A binder for this site on an E2 ubiquitin-conjugating enzyme from Basidiomycota has to cover a greasy stretch of β-sheet while accommodating the acidic loops and chain end around it. Burying that surface means excluding water without stranding the nearby charges and backbone carbonyls. All structures and binding effects here come from computation, and none was measured.

Target sequence: MSKPGTPSNSNTLLLRRQLTELTKRPVEGFSAGLVDENNLYEWEILVIGPADTLYEGGFFKARLTFPPEFPLLPPKMRFITPMWHPNIYPDGTVCVSILHAPGDDQYGYEDAGERWMPVHTVESILVSVISLLSSDSPNLDSPANVDAAKEVRTDLEVYKKKVRRLVRRSAEEAFD

Starting design, a 65-residue minibinder: SMSLEEQIRQARKQARDIMRRLMESRRRRRSNRDGDEEEERKLIRELFQAMHKLFKLLRELRRQQ

Predicted complex (target, then binder):
């Protein structure tokens, strides 16, 4: 009898199908691949900063790490490239409702329909991340990064300057 | 034949050039003159291709060290 949380062949096939579909029809501005070709549970996500946002000109690397319980539980998304955003933890972990497990007490005020559901896909996650990066109004009520949230509330130009600096560094680190 | 280091240098230069062209394409679209949405999409695809090549080369270099 397998341990609880052990990956199954059906979960592995699901991940392969989603990776294949994203390769065939990518979400604009994102590229998905495997960190290790022998491990479908760890993906590398590359992100080109969306046009007409603070992130324009940037090039970012992130990881998606899938739990053995996927698709019942969401993956974790973490930017490897340093980020500064109220809804991204200082360690790069992305905090958006679609990545929050159902019934997680920490996020009890979110609408249940906005949280993770097994029908969601990696495409759904990437679309939510675009929305996060493109939004002029990040979630300040329960921020993952309290200092960034404070800057957005009280010192927006300091916030923007920090983001622009990190965007420049992301490109320098990637290309130069 | 090119060394791994030369391949990395060329891949960085190629990626940098594609990013510069992408930013130029976006500036043209902003001005509403001579903008081409398909050009931008092509450049985005090319940039990812160049960066995947570069990252593969960098991983190979780290294995040799």
């Amino acid at each position: 009898m397998s341990k609880p949380g052990t990956p199954s062949n059906s979960n592995t096939l699901l991940l392969r199908r989603q990776l294949t579909e994203l390769t065939k029809r990518p979400v604009e501005g994102f590229s998905a691949g495997l960190v290790d070709e022998n491990n479908l549970y760890e993906w590398e996500i590359l992100v080109i900063g969306p046009a007409d946002t603070l992130y324009e000109g940037g090039f970012f690397k992130a990881r998606l790490t899938f739990p053995p319980e996927f698709p019942l539980l969401p993956p974790k998304m973490r930017f490897i490239t340093p980020m500064w955003h109220p809804n991204i933890y200082p360690d790069g972990t992305v905090c958006v409702s679609i990545l929050h497990a159902p019934g997680d007490d920490q996020y009890g005020y979110e609408d249940a329909g906005e949280r993770w559901m097994p029908v969601h896909t990696v495409e759904s996650i990437l679309v939510s991340v675009i929305s996060l990066l493109s939004s002029d109004s990040p979630n300040l009520d329960s921020p993952a990064n309290v200092d960034a949230a404070k800057e957005v509330r009280t010192d927006l130009e300091v916030y923007k300057k920090k983001v622009r600096r990190l965007v420049r560094r992301s490109a320098e680190e990637a290309f130069d | 034949s090119m060394s791994l280091e030369e391949q990395i240098r060329q891949a960085r230069k190629q990626a940098r050039d594609i990013m510069r062209r992408l930013m130029e394409s976006r500036r043209r679209r902003r001005s509403n003159r001579d903008g081409d949405e398909e050009e931008e999409r092509k450049l985005i695809r090319e940039l990812f291709q160049a960066m995947h090549k570069l990252f593969k080369l960098l991983r190979e270099l780290r294995r040799q060290q």

The binder lays two helices across the site. Helix 1 runs from the target's C-terminal Phe175 toward its Asp52 and Glu56, while helix 2 covers target Leu46, Ile48 and Phe59 on the sheet. Every swap below is in the binder, and each variant is compared with the working design, the best one so far.

The first variant combines p.Arg12Gln and p.Ile44Met. Arg12 grazes the target's tail from Glu173 to Asp176, and Ile44 rests on target Ile48. The result is a large predicted loss, and no reliable bound structure emerges. Removing a positive charge near an acidic tail could matter, as could replacing a branched side chain with a flexible one.

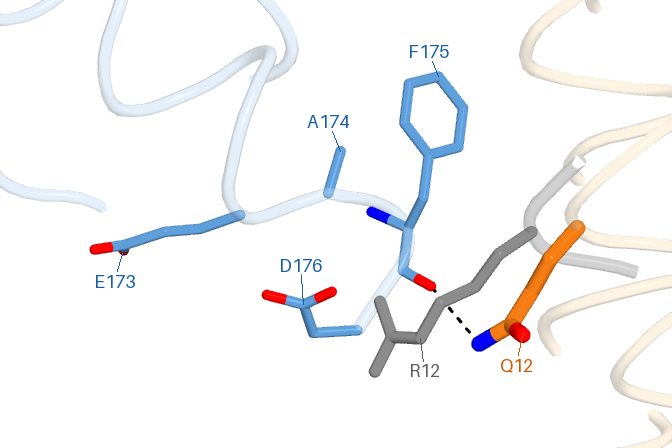
The p.Arg12Gln swap beside target Glu173 to Asp176, with the old side chain gray, the new one orange and target residues blue. Only one of the repeated predictions is pictured each time, with dashes for its possible hydrogen bonds; only those that persist from model to model count as bonds in the text.

The swaps p.Arg33Leu, in the connecting loop, and p.Leu58Gln, in helix 2, replace residues with no lasting hold on the target. Together they are predicted to be beneficial, and this becomes the working design. Neither new residue makes a steady contact, and although binder Met19 now reaches target Gly57, the contacts do little to explain the gain.

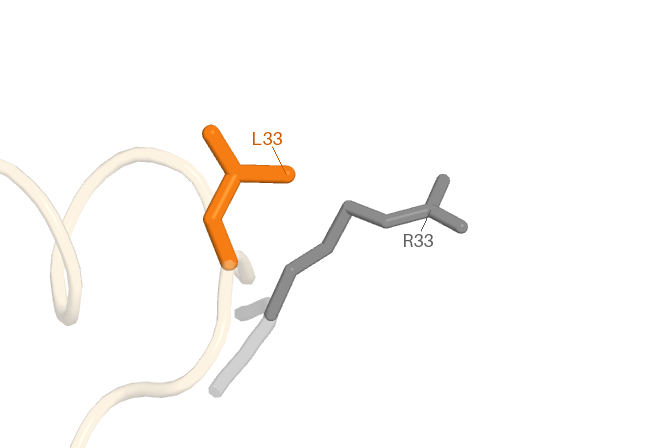
The p.Arg33Leu swap, with no target residue near enough to draw.

Next come p.Ala15Phe, p.Met23Glu and p.Arg30Glu. Ala15 sits against target Phe175, Met23 lies along the target's Glu56–Gly57 loop, and Arg30 forms salt bridges with target Asp52 and Glu56. By the model, this variant is far less likely to bind, and its placement is uncertain. Two new carboxylates probably repel the acidic loops, and a ring may not fit where a methyl group sat.

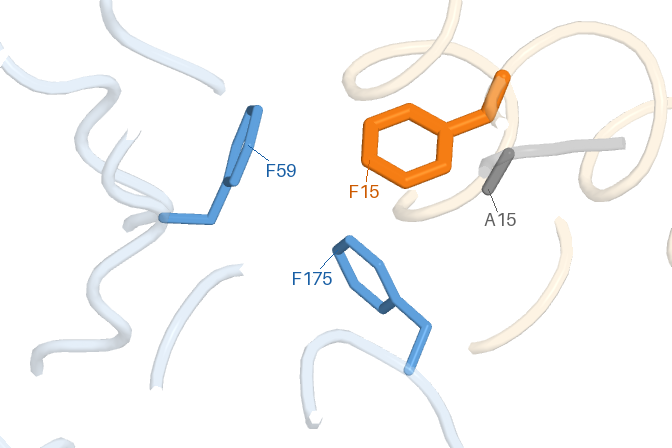
The p.Ala15Phe swap with target Phe59 and Phe175.

In p.Ile18Leu, p.Met19Phe and p.Phe55Met, Ile18 has no steady partner, Met19 touches target Gly57 and Phe175, and Phe55 covers target Leu46, Phe59 and Lys61. The trio is predicted to boost binding, and all three are carried forward. Leu18 stays off the interface, Phe19 nestles against target Phe59, Ala171 and Phe175, and Met55 keeps Leu46 and Lys61. Binder Arg12 gains a hydrogen bond to the backbone of target Phe175 as Arg16 loses one, and binder Leu22 meets target Ile48. An aromatic ring may fill the space between the target's two phenylalanines better from helix 1, though no swap can be credited alone.

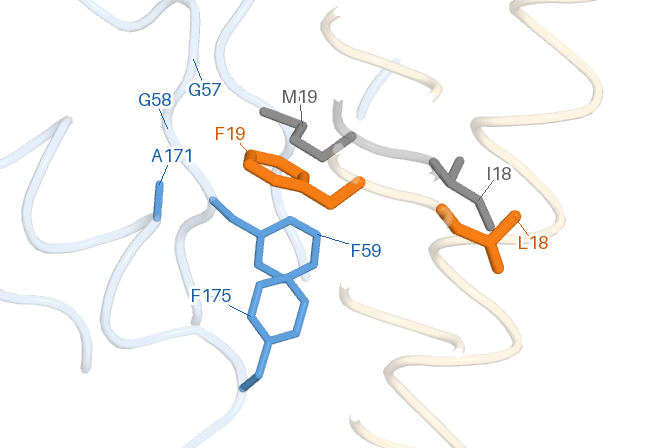
The p.Met19Phe and p.Ile18Leu swaps with target Gly57, Gly58, Phe59, Ala171 and Phe175.

Another variant carries p.Arg26Tyr, p.Met55Leu and p.Arg59Ala. Arg26 hydrogen-bonds to the backbone of target Gly49, Met55 touches target Leu46 and Lys61, and Arg59 engages both the backbone of target Val35 and the charge of target Glu44. A predicted loss follows. Tyr26 and Ala59 only brush the target, while Leu55 trades target Lys61 for Glu44. Hydrogen bonds from binder His52 to target Glu44 and from binder Gln58 to the backbone of target Phe175 also disappear. Losing polar anchors at both edges of the site is a plausible cause.

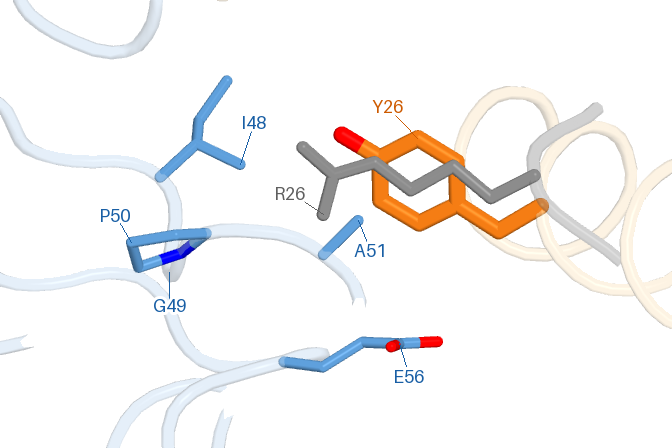
The p.Arg26Tyr swap with target Ile48, Gly49, Pro50, Ala51 and Glu56.

With p.Lys13Ala, p.Met23Leu and p.Met51Gln, the residues replaced are a lysine without steady contacts, a methionine on target Gly57 and another on target Phe59 and Phe175. The combination is predicted to be neutral and is not adopted. Leu23 hardly reaches the target, but Gln51 keeps both phenylalanines, adds target Leu46 and hydrogen-bonds to the backbone of target Ala174. That bond may offset the one binder Gln58 loses to target Phe175.

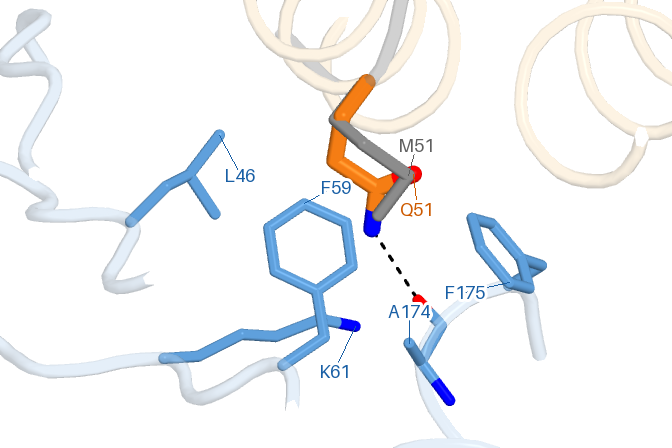
The p.Met51Gln swap with target Leu46, Phe59, Lys61, Ala174 and Phe175.

The pair p.Glu6Gln and p.Arg30Lys alters a glutamate off the interface and the arginine bridging target Asp52 and Glu56. Predicted binding is essentially unchanged, so the working design stands. Lys30 pairs only with Glu56, suggesting that a positive charge here matters more than holding both partners.

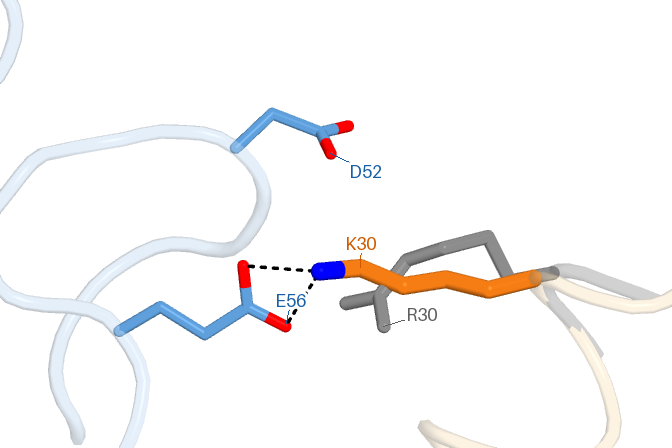
The p.Arg30Lys swap with target Asp52 and Glu56.

The same bridging arginine changes in p.Arg30Tyr, alongside p.Leu54Arg, whose leucine leans on target Phe175. These are predicted to be strongly deleterious. Tyr30 hydrogen-bonds to target Glu56 and the backbone of Asp52, and Arg54 to the backbone of target Ala174, but binder Arg12 and His52 each lose a hydrogen bond. The new bonds apparently cannot repay the lost salt bridges and hydrophobic cover.

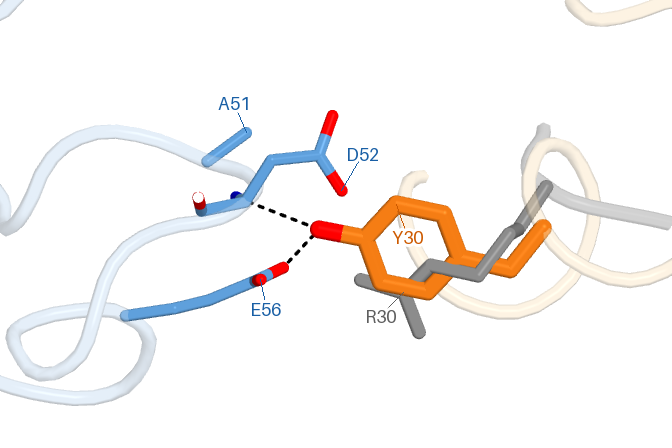
The p.Arg30Tyr swap with target Ala51, Asp52 and Glu56.

Next, p.Glu24Asp and p.Leu47Thr join p.Met51Gln. Glu24 has no regular partner, Leu47 spans target Ile48 and Phe59, and Met51 lies on target Phe59 and Phe175. The model finds this variant about as likely to bind, and it is set aside. Thr47 retains only Phe59, binder Ile44 slips off target Ile48, and Gln51 again bonds to the backbone of target Ala174. Some thinning of the packing around Ile48 seems tolerable.

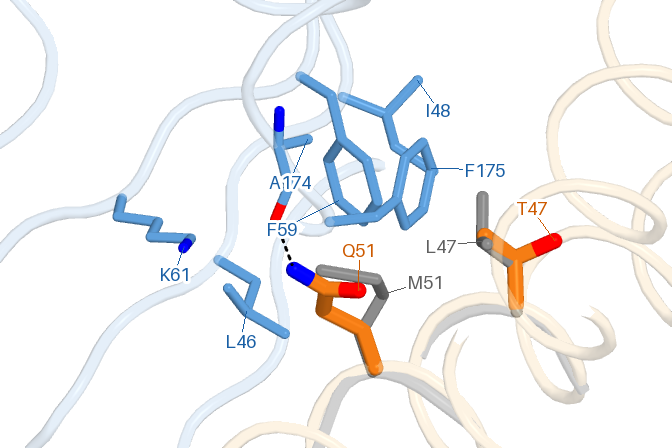
The p.Met51Gln and p.Leu47Thr swaps with target Leu46, Ile48, Phe59, Lys61, Ala174 and Phe175.

The set p.Arg26Tyr, p.Phe48Leu and p.Arg59Asn replaces the arginines holding target Gly49, Val35 and Glu44, plus a ring spread over target Gly29, Phe30, Ser31, Leu46, Ile48 and Phe59. It is predicted to diminish binding sharply. Tyr26 rests on target Ala51 and Glu56, Asn59 finds no stable partner, and Leu48 falls short of target Phe59. The drop exceeds the earlier one without these arginines, hinting that the smaller side chain at 48 adds to the cost.

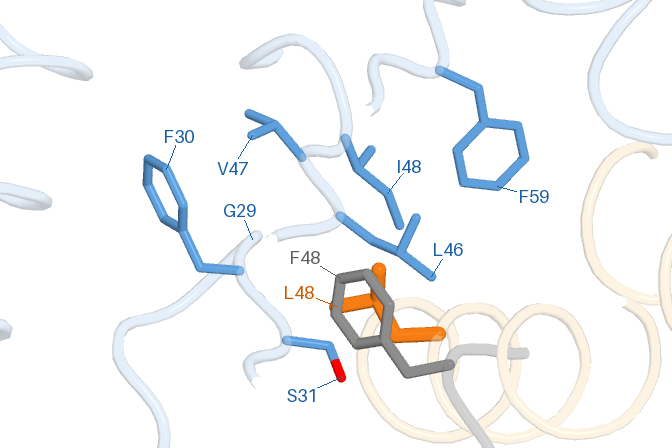
The p.Phe48Leu swap with target Gly29, Phe30, Ser31, Leu46, Val47, Ile48 and Phe59.

In p.Arg12Lys, p.Arg16Leu and p.His52Tyr, both arginines touch target Phe175, and His52 hydrogen-bonds to target Ser31 and Glu44. This variant is less likely to bind, by the model. Lys12 shifts to target Asp176, Leu16 stays on Phe175, and Tyr52 touches only target Gly33. Binder Leu54 and Gln58 also let go of the tail. Tyrosine is probably too long to reproduce histidine's bonds, though the looser tail may contribute.

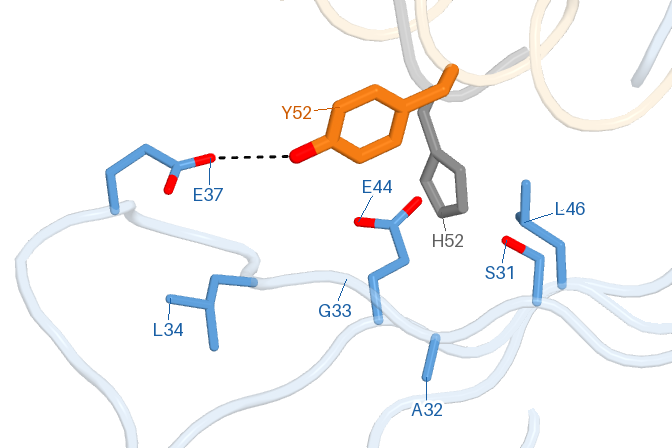
The p.His52Tyr swap with target Ser31, Ala32, Gly33, Leu34, Glu37, Glu44 and Leu46.

The swaps p.Leu22Val, p.Arg26Leu and p.Arg59Lys affect Leu22 on target Ile48, Arg26 on target Gly49 and Ala51, and Arg59 on target Val35 and Glu44. They are predicted to be deleterious. Lys59 preserves the backbone bond and salt bridge, whereas Val22 and Leu26 merely skim target Ile48, and binder His52 loses its bond to target Glu44. The shortened helix 1 side chains look the likelier cause.

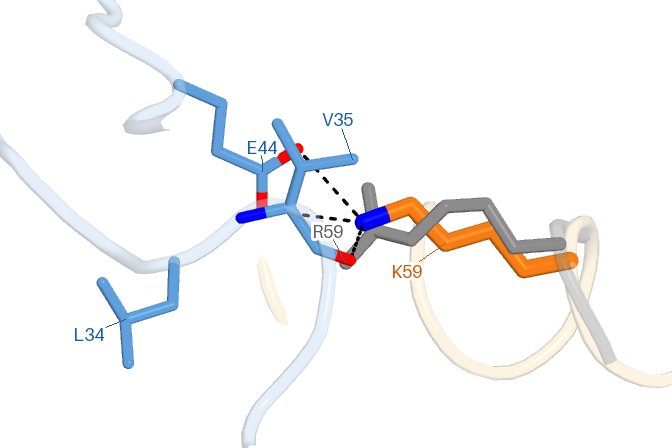
The p.Arg59Lys swap with target Leu34, Val35 and Glu44.

Then come p.Phe19Leu, p.Arg30Pro and p.Met51Trp. Phe19 and Met51 share target Phe59 and Phe175, while Arg30 holds target Asp52 and Glu56. The predicted loss is large. Leu19 gives up target Ala171, and Pro30 has no steady contact. Trp51 spreads widely, reaching target Phe60 and Lys61, but binder Phe48 loses target Phe59. The indole may crowd its neighbors, and proline both removes the charge and tends to disrupt helices.

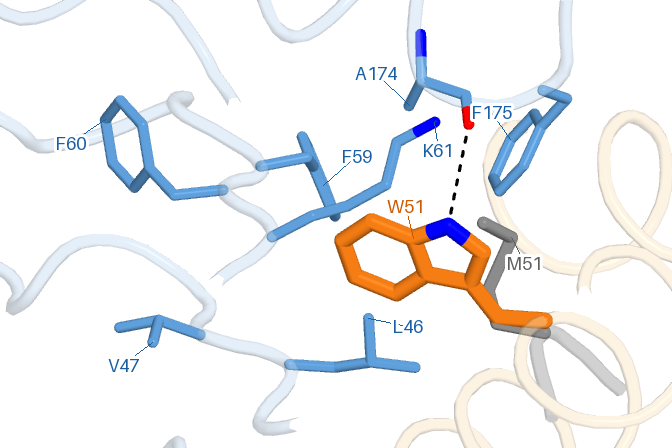
The p.Met51Trp swap with target Leu46, Val47, Phe59, Phe60, Lys61, Ala174 and Phe175.

A variant with p.Ala15Val, p.Arg30His and p.Phe48Ile changes the methyl against target Phe175, the salt bridges to the acidic loops and the ring on the sheet. It is much less likely to bind, by the model, which cannot place it with confidence. Crowding at 15, a mostly uncharged histidine at 30 and reduced coverage at 48 could each contribute.

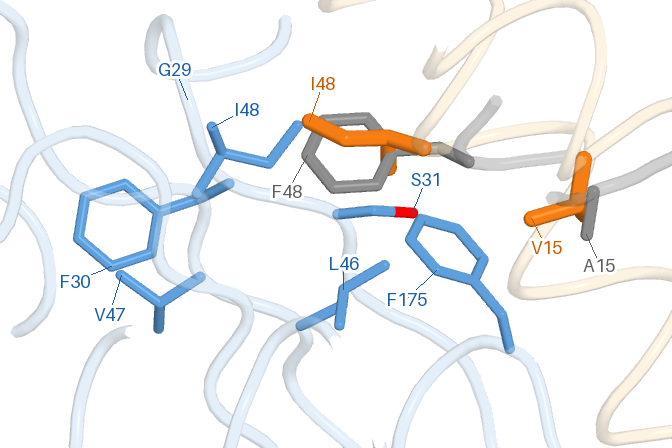
The p.Phe48Ile and p.Ala15Val swaps with target Gly29, Phe30, Ser31, Leu46, Val47, Ile48 and Phe175.

The swaps p.Leu22Phe, p.Leu47Val and p.Phe48Arg replace three residues that all touch target Ile48. They bring a steep predicted loss, with no dependable bound arrangement. Since a small residue at 47 was tolerated earlier, a charge forced onto the hydrophobic sheet at 48 is a likelier culprit, perhaps with added bulk at 22.

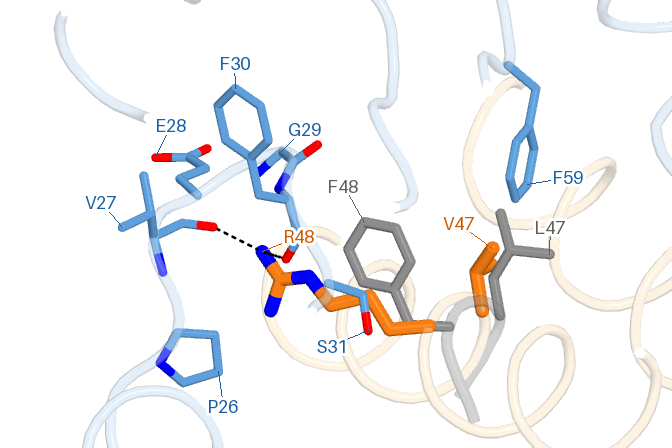
The p.Phe48Arg and p.Leu47Val swaps with target Pro26 to Ser31 and Phe59.

The pair p.Met23Leu and p.Met51Gln returns without the swap at 13, replacing the methionines on target Gly57 and on target Phe59 and Phe175. It is predicted to be neutral and is not kept. Gln51 bonds to the backbone of target Ala174 and binder Gln58 loses its bond to target Phe175, as before, which suggests that binder Lys13 matters little.

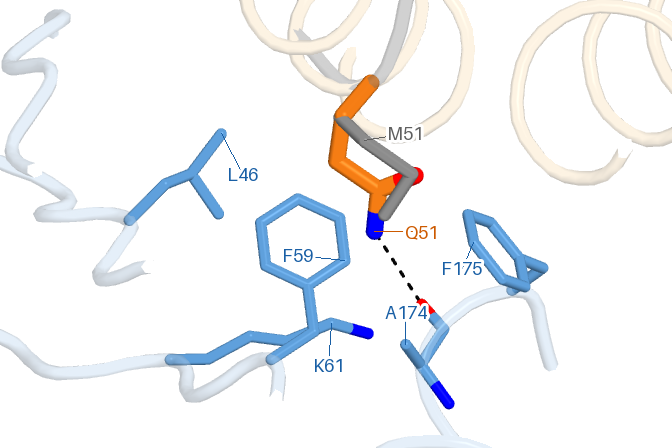
The p.Met51Gln swap with target Leu46, Phe59, Lys61, Ala174 and Phe175.

With p.Arg12Gly and p.Ala15Leu, both original residues touch target Phe175, and Arg12 also bonds to its backbone. The change is predicted to diminish binding severely, leaving no credible model of the complex. Glycine removes that bond and may loosen the helix, while leucine probably overfills a tight space.

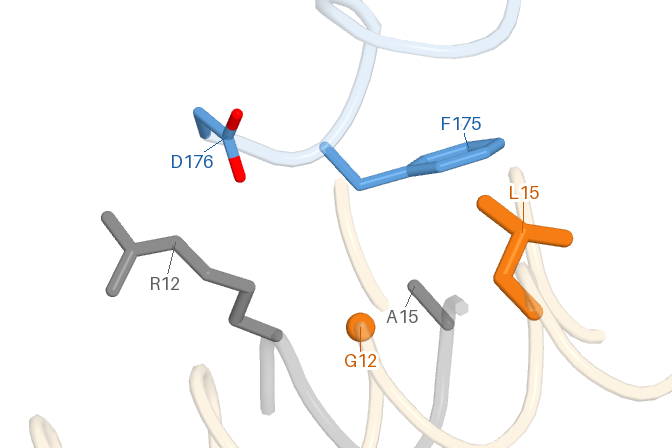
The p.Arg12Gly and p.Ala15Leu swaps with target Phe175 and Asp176.

The best design overall carries p.Ile18Leu, p.Met19Phe, p.Arg33Leu, p.Phe55Met and p.Leu58Gln. It is more likely to bind than the start, by the model, and its interface is confidently predicted.

Final sequence: SMSLEEQIRQARKQARDLFRRLMESRRRRRSNLDGDEEEERKLIRELFQAMHKLMKLQRELRRQQ

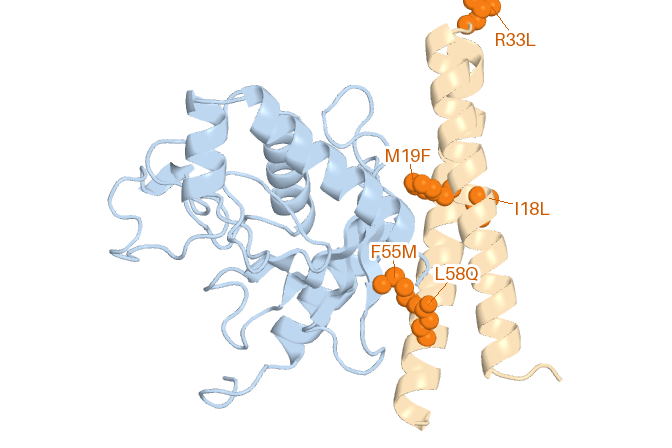
The final complex, with the target pale blue, the binder pale orange and side chains that differ from the start as orange spheres.

The predictions favor a hydrophobic center with polar anchors around it, although swaps came in groups and individual roles remain inferences. On the binder, that means phenylalanine at 48 across the sheet and phenylalanine at 19, accompanied by methionine at 55, with the ring at 19 between target Phe59 and Phe175. Around target Phe175, they favor alanine at 15, leucine at 54 and arginine at 12, with Gln58 bonding to the tail's backbone. Position 51 accepts methionine or glutamine, and positions 23 and 47 allow some latitude.

At the rim, the predictions favor arginine or lysine at binder position 30 for the acidic loops, Arg26 for the backbone of target Gly49, His52 for target Ser31 and Glu44, and a long cation at 59 for Glu44. The changes to avoid are those that recur in large predicted losses: enlarging Ala15, replacing the ring of Phe48, or removing the positive charge at 12 or 30.